# Mutations in an antibody Fv against a Chloroflexota cupin

The target is a Cupin 2 conserved barrel domain protein from Chloroflexota.

Target sequence: MTEPQQERWFEVAPGIRRRTIAVTGRMQQILVELDQGARLPEHRHPHEQITHLISGRLRFFIEGKVREVKPGDTVALPGNMPHGVEALEASLAIDTFSPPREDMLAQDAAP

Starting Fv, numbered sequentially along each chain: VH: QVQLQQWGAGLLKPSETLSLTCAVYGGSFIGFNWSWIRQPPGKGLEWIGEIDDDGRTNYNPSLKSRVTMSVDTSKNQFSLKVSSVTAADTAVYFCARQDGEFGFAKVWGKGTTVTVSS VL: QSVLTQPPSASGTPGQRVSISCSGSSSNIGLQFVWWYQQLPGTAPKLLIFKDVMRPSGVPDRFSGSKSGTSASLAISGLRSEDEADYYCAAWDRSLDANVFGTGTKVTVL

Computed backbone of the complex, before any changes:
């Protein structure tokens, strides 16, 4: 018996997990849960990314500059823009990617 | 499964231009950074640079003045040129797909040996 | 002038634990994920560890990664003769805006 794939959470990094909530031909949306104190080091990817914070508090590092993010705030990241994040509180966010993350979609489709 | 096939001239004279091509099979070309890495005989790995499907490049600062990378999305190919080669450019050259999220390369070509005569 | 420095060699007998250090800075290991490669003679590097500590499918659990401050370490427990290879750490360096590889460590099984 295969679990419903849209309800599966996958680890992104220690204390950080994600779940795909919608996919179109050109866009993908995920939920991201972050434990207090969890960190995602600076990295880059060609996918454009928009992050909207639903609850909690995040600190983004974007090209070495710090941005604090409160619920209701949105961060827009062009492709290959270096960014990282630290959760100052337990947090819930939505990330939107264009194009969809092929690696995440493959993981989602696995039994 | 994604496979990378690479080719190009293996023997060059000083001052010539090194030109290598890498073709992508069995996976998407879009949504990844594509890279070249080289390894001189008996030495370690050196990242040369990367290019995405839109042609946006990022080069190792030590090589930037001599390096040009390009993509041909209609053929799922990306290419490397290194101008004004010397014996110091003798190496095995690898193409690779960098993971789109964190930049580590999991899929590698088999390598192309390039020798620059002295 | 290597950005990521590793010992040039390490050795052990079968069954022992070998650790390989990778020393960097706040512009790379201190802020970025580290990954490790195994390279057998005449072959392309093979990804061994990513995201500091994670193993790709097919990599034995006797390989493990760790990180503290600006240094990372690869440990090979239960050393086997097939582990004889070159090992490289790697990370993105923000100040160079480039991926950088460590200097490499040759592991010998005695």

All structures and effects on binding described here come from computational prediction, not from laboratory measurement.

1. The first design combines G to V at heavy-chain position 31 with D to Q at light-chain position 97. The glycine backbone hydrogen-bonds to target H47, and the aspartate forms a salt bridge with target R44. Put simply, the pair is predicted to make the Fv bind less tightly than the starting design, which remains the running best. No reliable pose emerges, and neither mutation can be singled out.

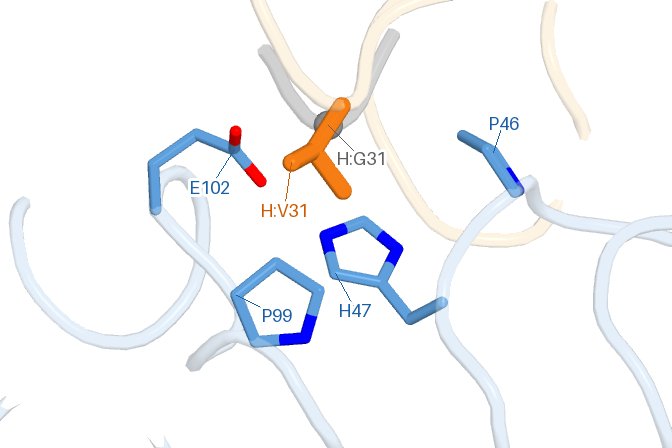
Heavy-chain G to V at position 31 near target P46 and H47, with the old side chain gray, the new one orange and target residues blue. Only one of the repeated predictions is pictured each time, with dashes for its possible hydrogen bonds; the description keeps to bonds found in a majority of the models.

2. Light-chain position 32, which grazes target P41 and E42, changes from Q to D. The predicted call is reduced binding. The pose is uncertain, so repulsion from target E42 is only a possible cause.

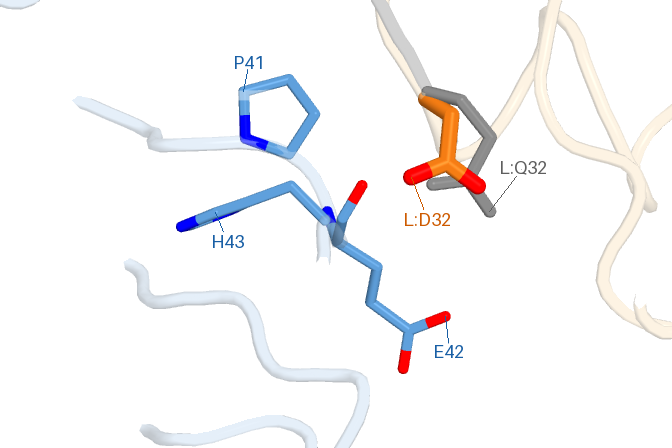
Light-chain Q to D at position 32, overlaid on the earlier design's pose, with target P41, E42 and H43.

3. Consider E to D at heavy-chain position 101, where the glutamate rests against target H43, forms a salt bridge with target R101 and lies near acidic target D103. Relative to the running best, predicted affinity is raised, and the mutation is carried forward. Aspartate keeps the histidine contact and the salt bridge while adding a backbone-to-backbone hydrogen bond with target R44. The shorter side chain may let the loop sit closer.

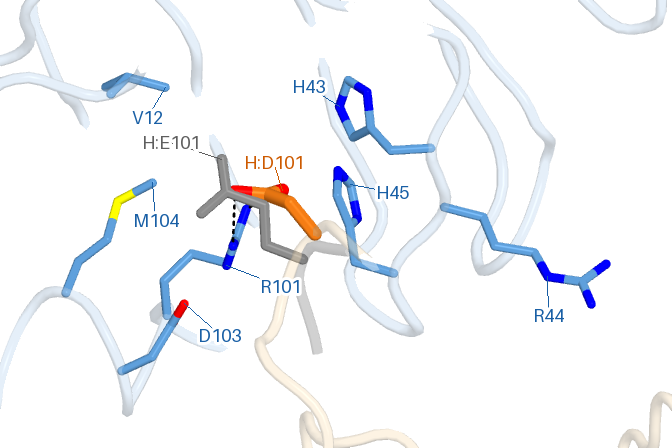
Heavy-chain E to D at position 101, with target H43, R44, R101 and D103.

4. Two heavy-chain mutations come together, D to Q at position 52 and G to V at position 100. The aspartate hydrogen-bonds to target N80, while the glycine only skims target R44, H45, R101 and D103. In short, the modelled Fv binds far more tightly, and both mutations are kept. Valine lies against target R101 and D103, and glutamine brushes target R44 and N80. Light-chain F33 gains contact with target P14, while heavy-chain G31 loses its hydrogen bond and heavy-chain N33 its contact with target P46. Valine plausibly fills empty space, but its share of the gain is not isolated.

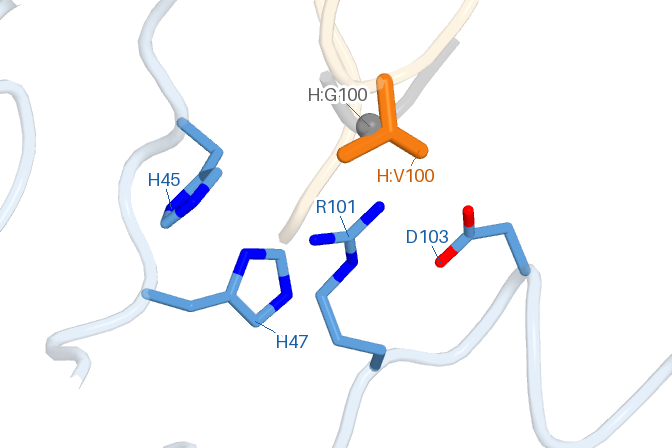
Heavy-chain G to V at position 100, with target H45, H47, R101 and D103.

5. Heavy-chain position 101, which touches target H43 and pairs with target R101, changes from D to S. The prediction is greatly reduced binding. Serine keeps the histidine contact but offers the arginine only a hydrogen bond. The lost charge probably matters, and a new backbone hydrogen bond from light-chain L31 to target R39 does not compensate.

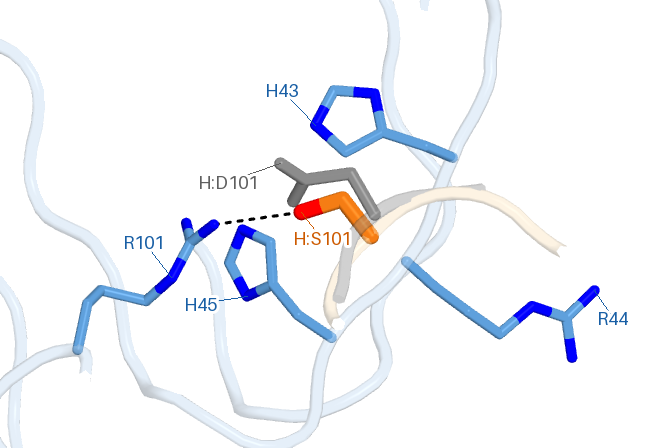
Heavy-chain D to S at position 101, with target H43 and R101.

6. Take V to D at heavy-chain position 100, where valine sits against target R101 and D103. Computed affinity falls below that of the running best. Aspartate forms a salt bridge with the arginine but also presses against target D103, so repulsion likely outweighs the new attraction.

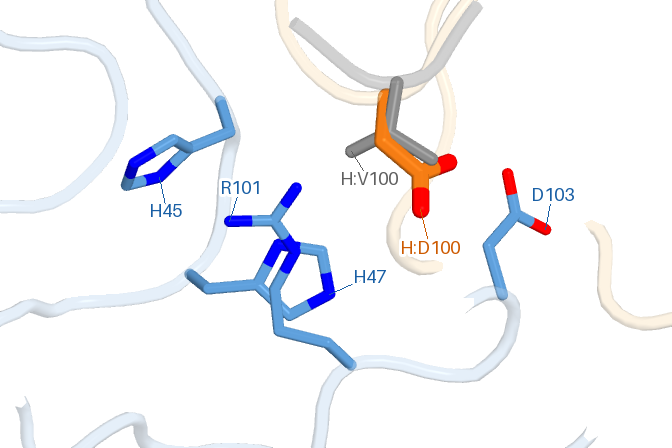
Heavy-chain V to D at position 100, with target R101 and D103.

7. Heavy-chain position 31, now in faint contact with target P46 and H47, changes from G to E. Put simply, the Fv is expected to bind about as before, and the mutation is not kept. Glutamate hydrogen-bonds to target H47 and lies against it and target P99. The cost of taking a charged group out of water may offset these contacts.

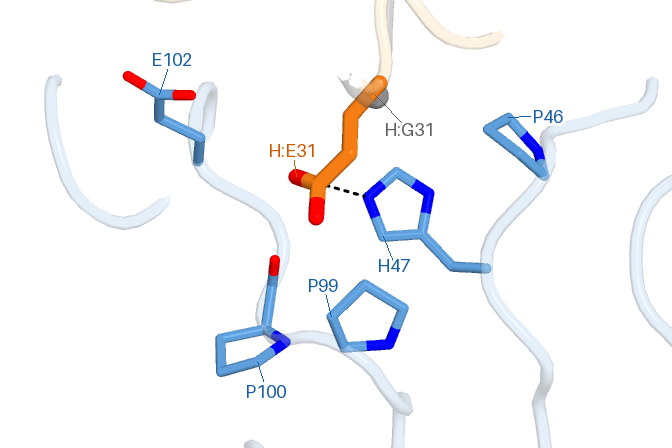
Heavy-chain G to E at position 31, with target P46, H47 and P99.

8. This design has S to D at heavy-chain position 28, where serine just reaches target E102. The predicted call is much weaker binding. Aspartate places a negative charge beside that glutamate, and heavy-chain F102 loses contact with target P41. Charge repulsion is the likely cause.

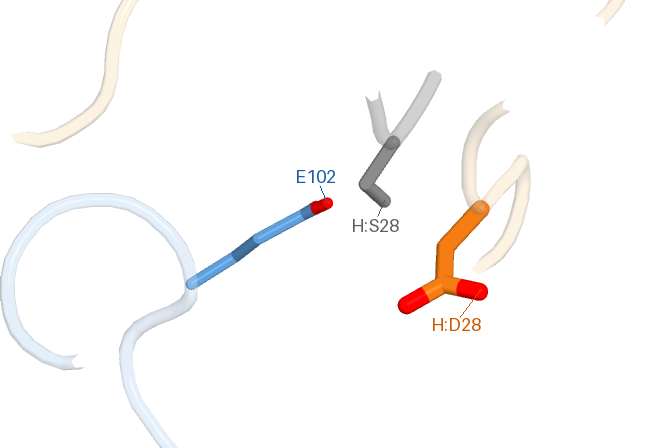
Heavy-chain S to D at position 28, with target E102.

9. Consider M to F at light-chain position 54, where methionine lies along target strand residues E11, V12 and A13. Relative to the running best, modelled affinity is lowered. Phenylalanine trades target V12 for P14, and light-chain K51 loses contact with target A13. A flexible side chain may follow this strand better than a rigid ring.

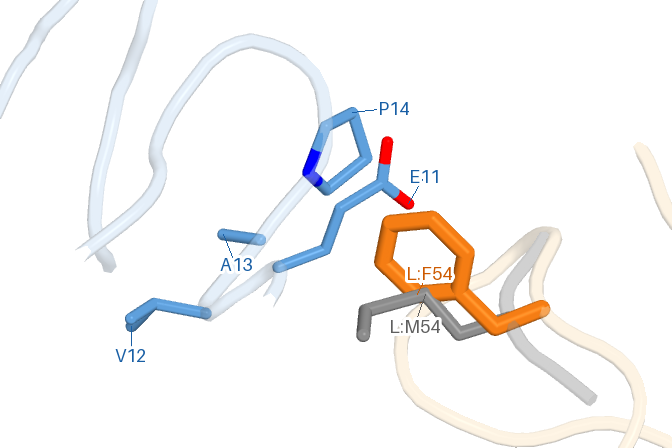
Light-chain M to F at position 54, with target E11, V12, A13 and P14.

10. Heavy-chain position 54, in marginal contact with target N80, changes from D to T. In plain terms, the Fv is predicted to hold far less tightly. Threonine makes no lasting contact and the pose shifts, separating light-chain F33 from target P14 and light-chain K51 from target A13. The aspartate's own contacts do not explain so large an effect.

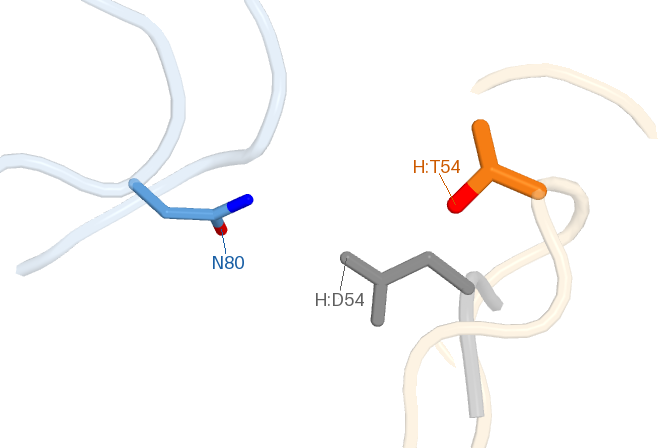
Heavy-chain D to T at position 54, with target N80.

11. This design has I to K at heavy-chain position 30, where isoleucine has no consistent target contact. The prediction is enhanced binding, and the design becomes the running best. Lysine lightly touches target E102, and light-chain D97 regains its salt bridge with target R44. Light-chain F33 and M54 lose contact with target P14 and V12, respectively. A positive charge near acidic target E102 and D103 may help even without a direct salt bridge.

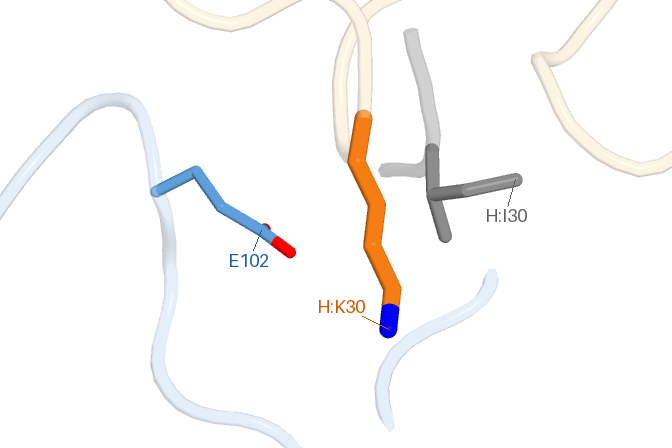
Heavy-chain I to K at position 30, with target E102.

12. Take F to K at heavy-chain position 32 together with L to W at light-chain position 31. The phenylalanine covers target E102 and D103, and the leucine backbone hydrogen-bonds to target R39. Predicted affinity drops far below that of the running best. Tryptophan keeps the backbone bond and adds contact with target E42, but lysine only grazes target E102. Heavy-chain V100 parts from target R101 and D103, and heavy-chain Q52 from target P46. Losing the phenyl ring may loosen this region, although either mutation could contribute.

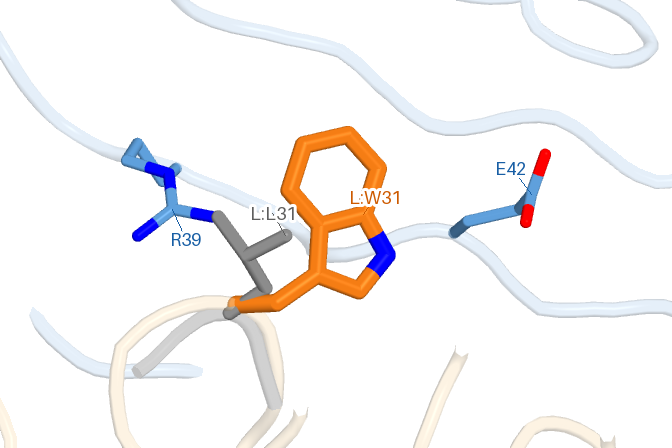
Light-chain L to W at position 31, with target R39 and E42.

13. Light-chain position 51 changes from K to F. The lysine hydrogen-bonds to the backbone of target V12 and touches target A13. Put simply, the modelled Fv binds less tightly. Phenylalanine spreads over target V12, A13 and P14, but its ring cannot replace the hydrogen bond, which appears to be worth more than the added nonpolar contact.

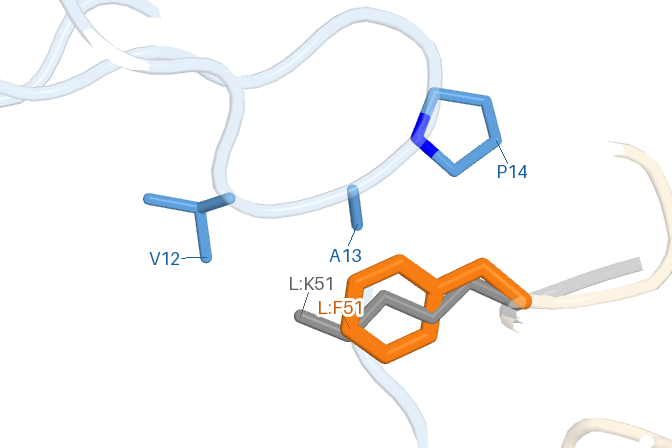
Light-chain K to F at position 51, with target V12, A13 and P14.

14. This design has D to Y at heavy-chain position 101, where aspartate meets target H43 and pairs with target R101 near target D103. The predicted call is sharply reduced binding. The complex cannot be placed with confidence, but lost charge and added bulk are both plausible causes.

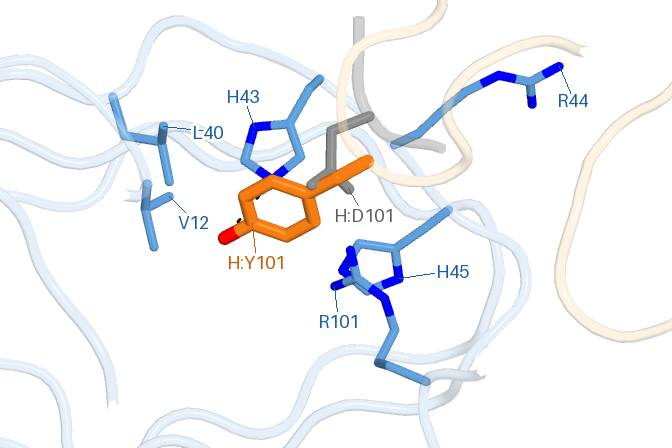
Heavy-chain D to Y at position 101, with target L40, H43 and R101.

15. Consider V to H at heavy-chain position 100, which nestles against target R101 and D103. Relative to the running best, expected affinity is lowered. Histidine contacts target P46 instead, while heavy-chain Q52 loses that contact and the hydrogen bond it has been making to target N80. Heavy-chain K30 replaces heavy-chain F32 against target E102, and light-chain K51 settles against target V12. The larger, polar ring seems to fit less well and to disturb its neighbors.

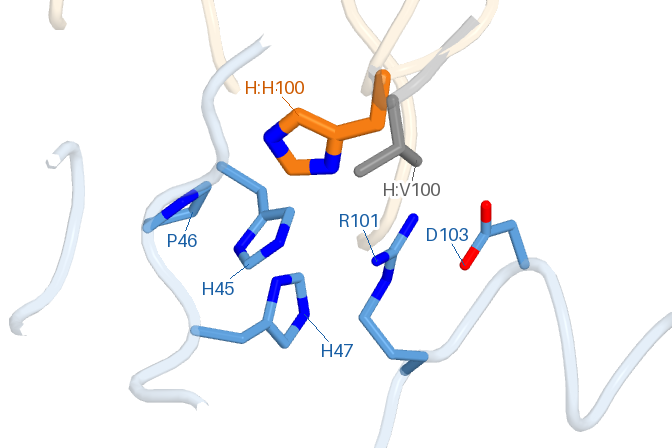
Heavy-chain V to H at position 100, with target P46, R101 and D103.

16. R to F at heavy-chain position 56 accompanies R to T at light-chain position 94. The first arginine leans on target N80, and the second forms a salt bridge with target E42. In short, predicted binding is about as tight as before, and the running best stands. Phenylalanine keeps the asparagine contact, threonine makes no stable contact, and heavy-chain D101 no longer lies close to target D103. The salt bridge may be dispensable, or its loss may be offset by the other changes.

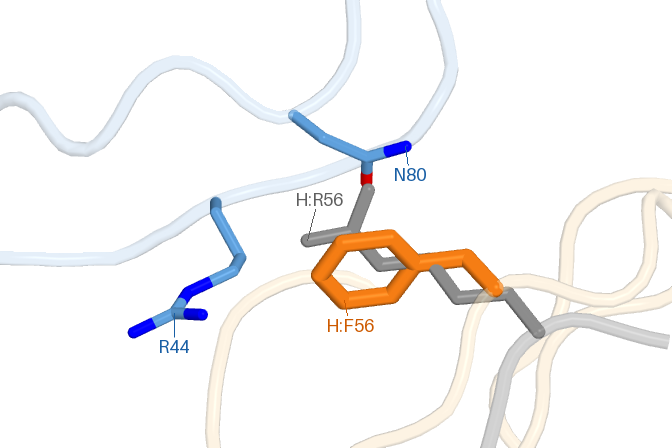
Heavy-chain R to F at position 56, with target R44 and N80.

17. Heavy-chain position 32, which lies across target E102 and D103, changes from F to L. The prediction is reduced binding. Leucine reaches only target D103, suggesting that the broader ring is better at spanning both helical residues.

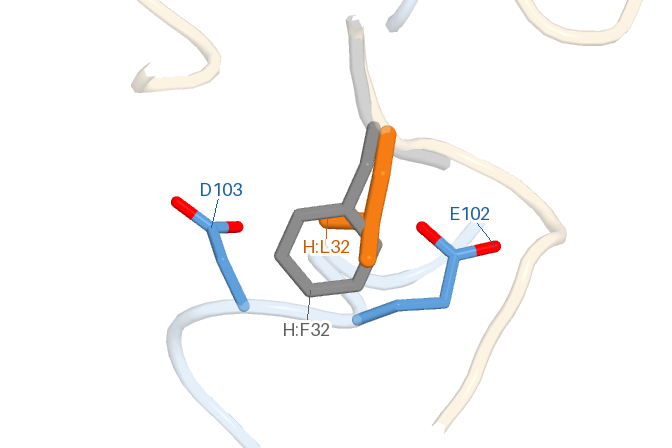
Heavy-chain F to L at position 32, with target E102 and D103.

18. Take D to N at heavy-chain position 101 with D to E at light-chain position 97. The heavy-chain aspartate touches target H43 and pairs with target R101, and the light-chain aspartate pairs with target R44. Computed affinity is far below that of the running best. Asparagine keeps the histidine contact, but both salt bridges disappear and heavy-chain Q52 leaves target P46. The missing charge pairs probably account for the drop, though the two mutations are not separated.

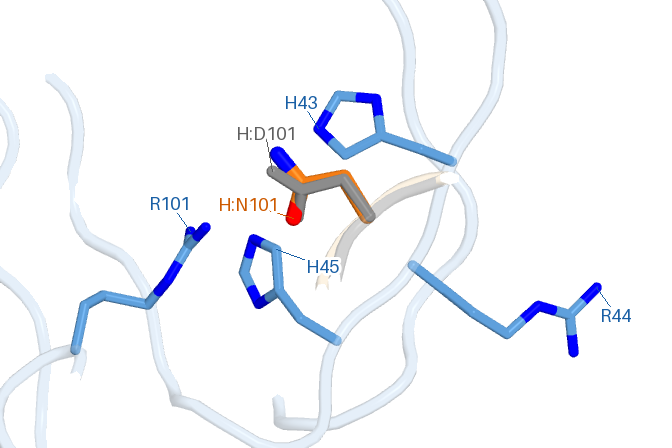
Heavy-chain D to N at position 101, with target H43, R44 and R101.

The best overall is design 11, which has a confidently modelled interface and is predicted to bind far better than the start. It carries four heavy-chain mutations: I to K at position 30, D to Q at position 52, G to V at position 100 and E to D at position 101.

Final sequence: VH: QVQLQQWGAGLLKPSETLSLTCAVYGGSFKGFNWSWIRQPPGKGLEWIGEIQDDGRTNYNPSLKSRVTMSVDTSKNQFSLKVSSVTAADTAVYFCARQDVDFGFAKVWGKGTTVTVSS VL: QSVLTQPPSASGTPGQRVSISCSGSSSNIGLQFVWWYQQLPGTAPKLLIFKDVMRPSGVPDRFSGSKSGTSASLAISGLRSEDEADYYCAAWDRSLDANVFGTGTKVTVL

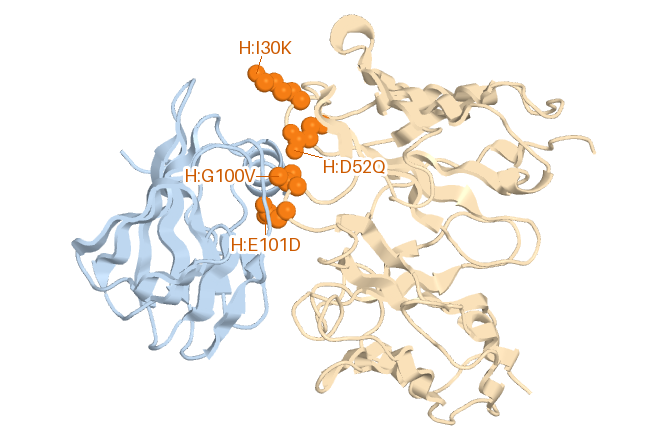
The whole final complex, with the target pale blue, the Fv pale orange and side chains that differ from the start as orange spheres.

The predictions favor a binder that matches both the charge and the shape of target R101, E102 and D103. On the heavy chain, this means a short acid at position 101 to pair with the arginine, a compact nonpolar residue at 100, an aromatic ring at 32 and a positive residue at 30. Heavy-chain Q52 meets target P46 and N80 in the final model. Heavy-chain F102 and light-chain F33 cover target L40 and P41, although neither ring is varied. On the light chain, the predictions favor a hydrogen-bond donor at position 51 and a flexible nonpolar residue at 54 along the target strand. Light-chain D97 pairs with target R44, but its value is never tested alone.

The predictions disfavor new acids beside the target's own, at heavy-chain positions 28 and 100 and light-chain position 32. They also argue against neutral residues at heavy-chain position 101, histidine at heavy-chain position 100, threonine in place of heavy-chain D54, and phenylalanine at light-chain positions 51 and 54.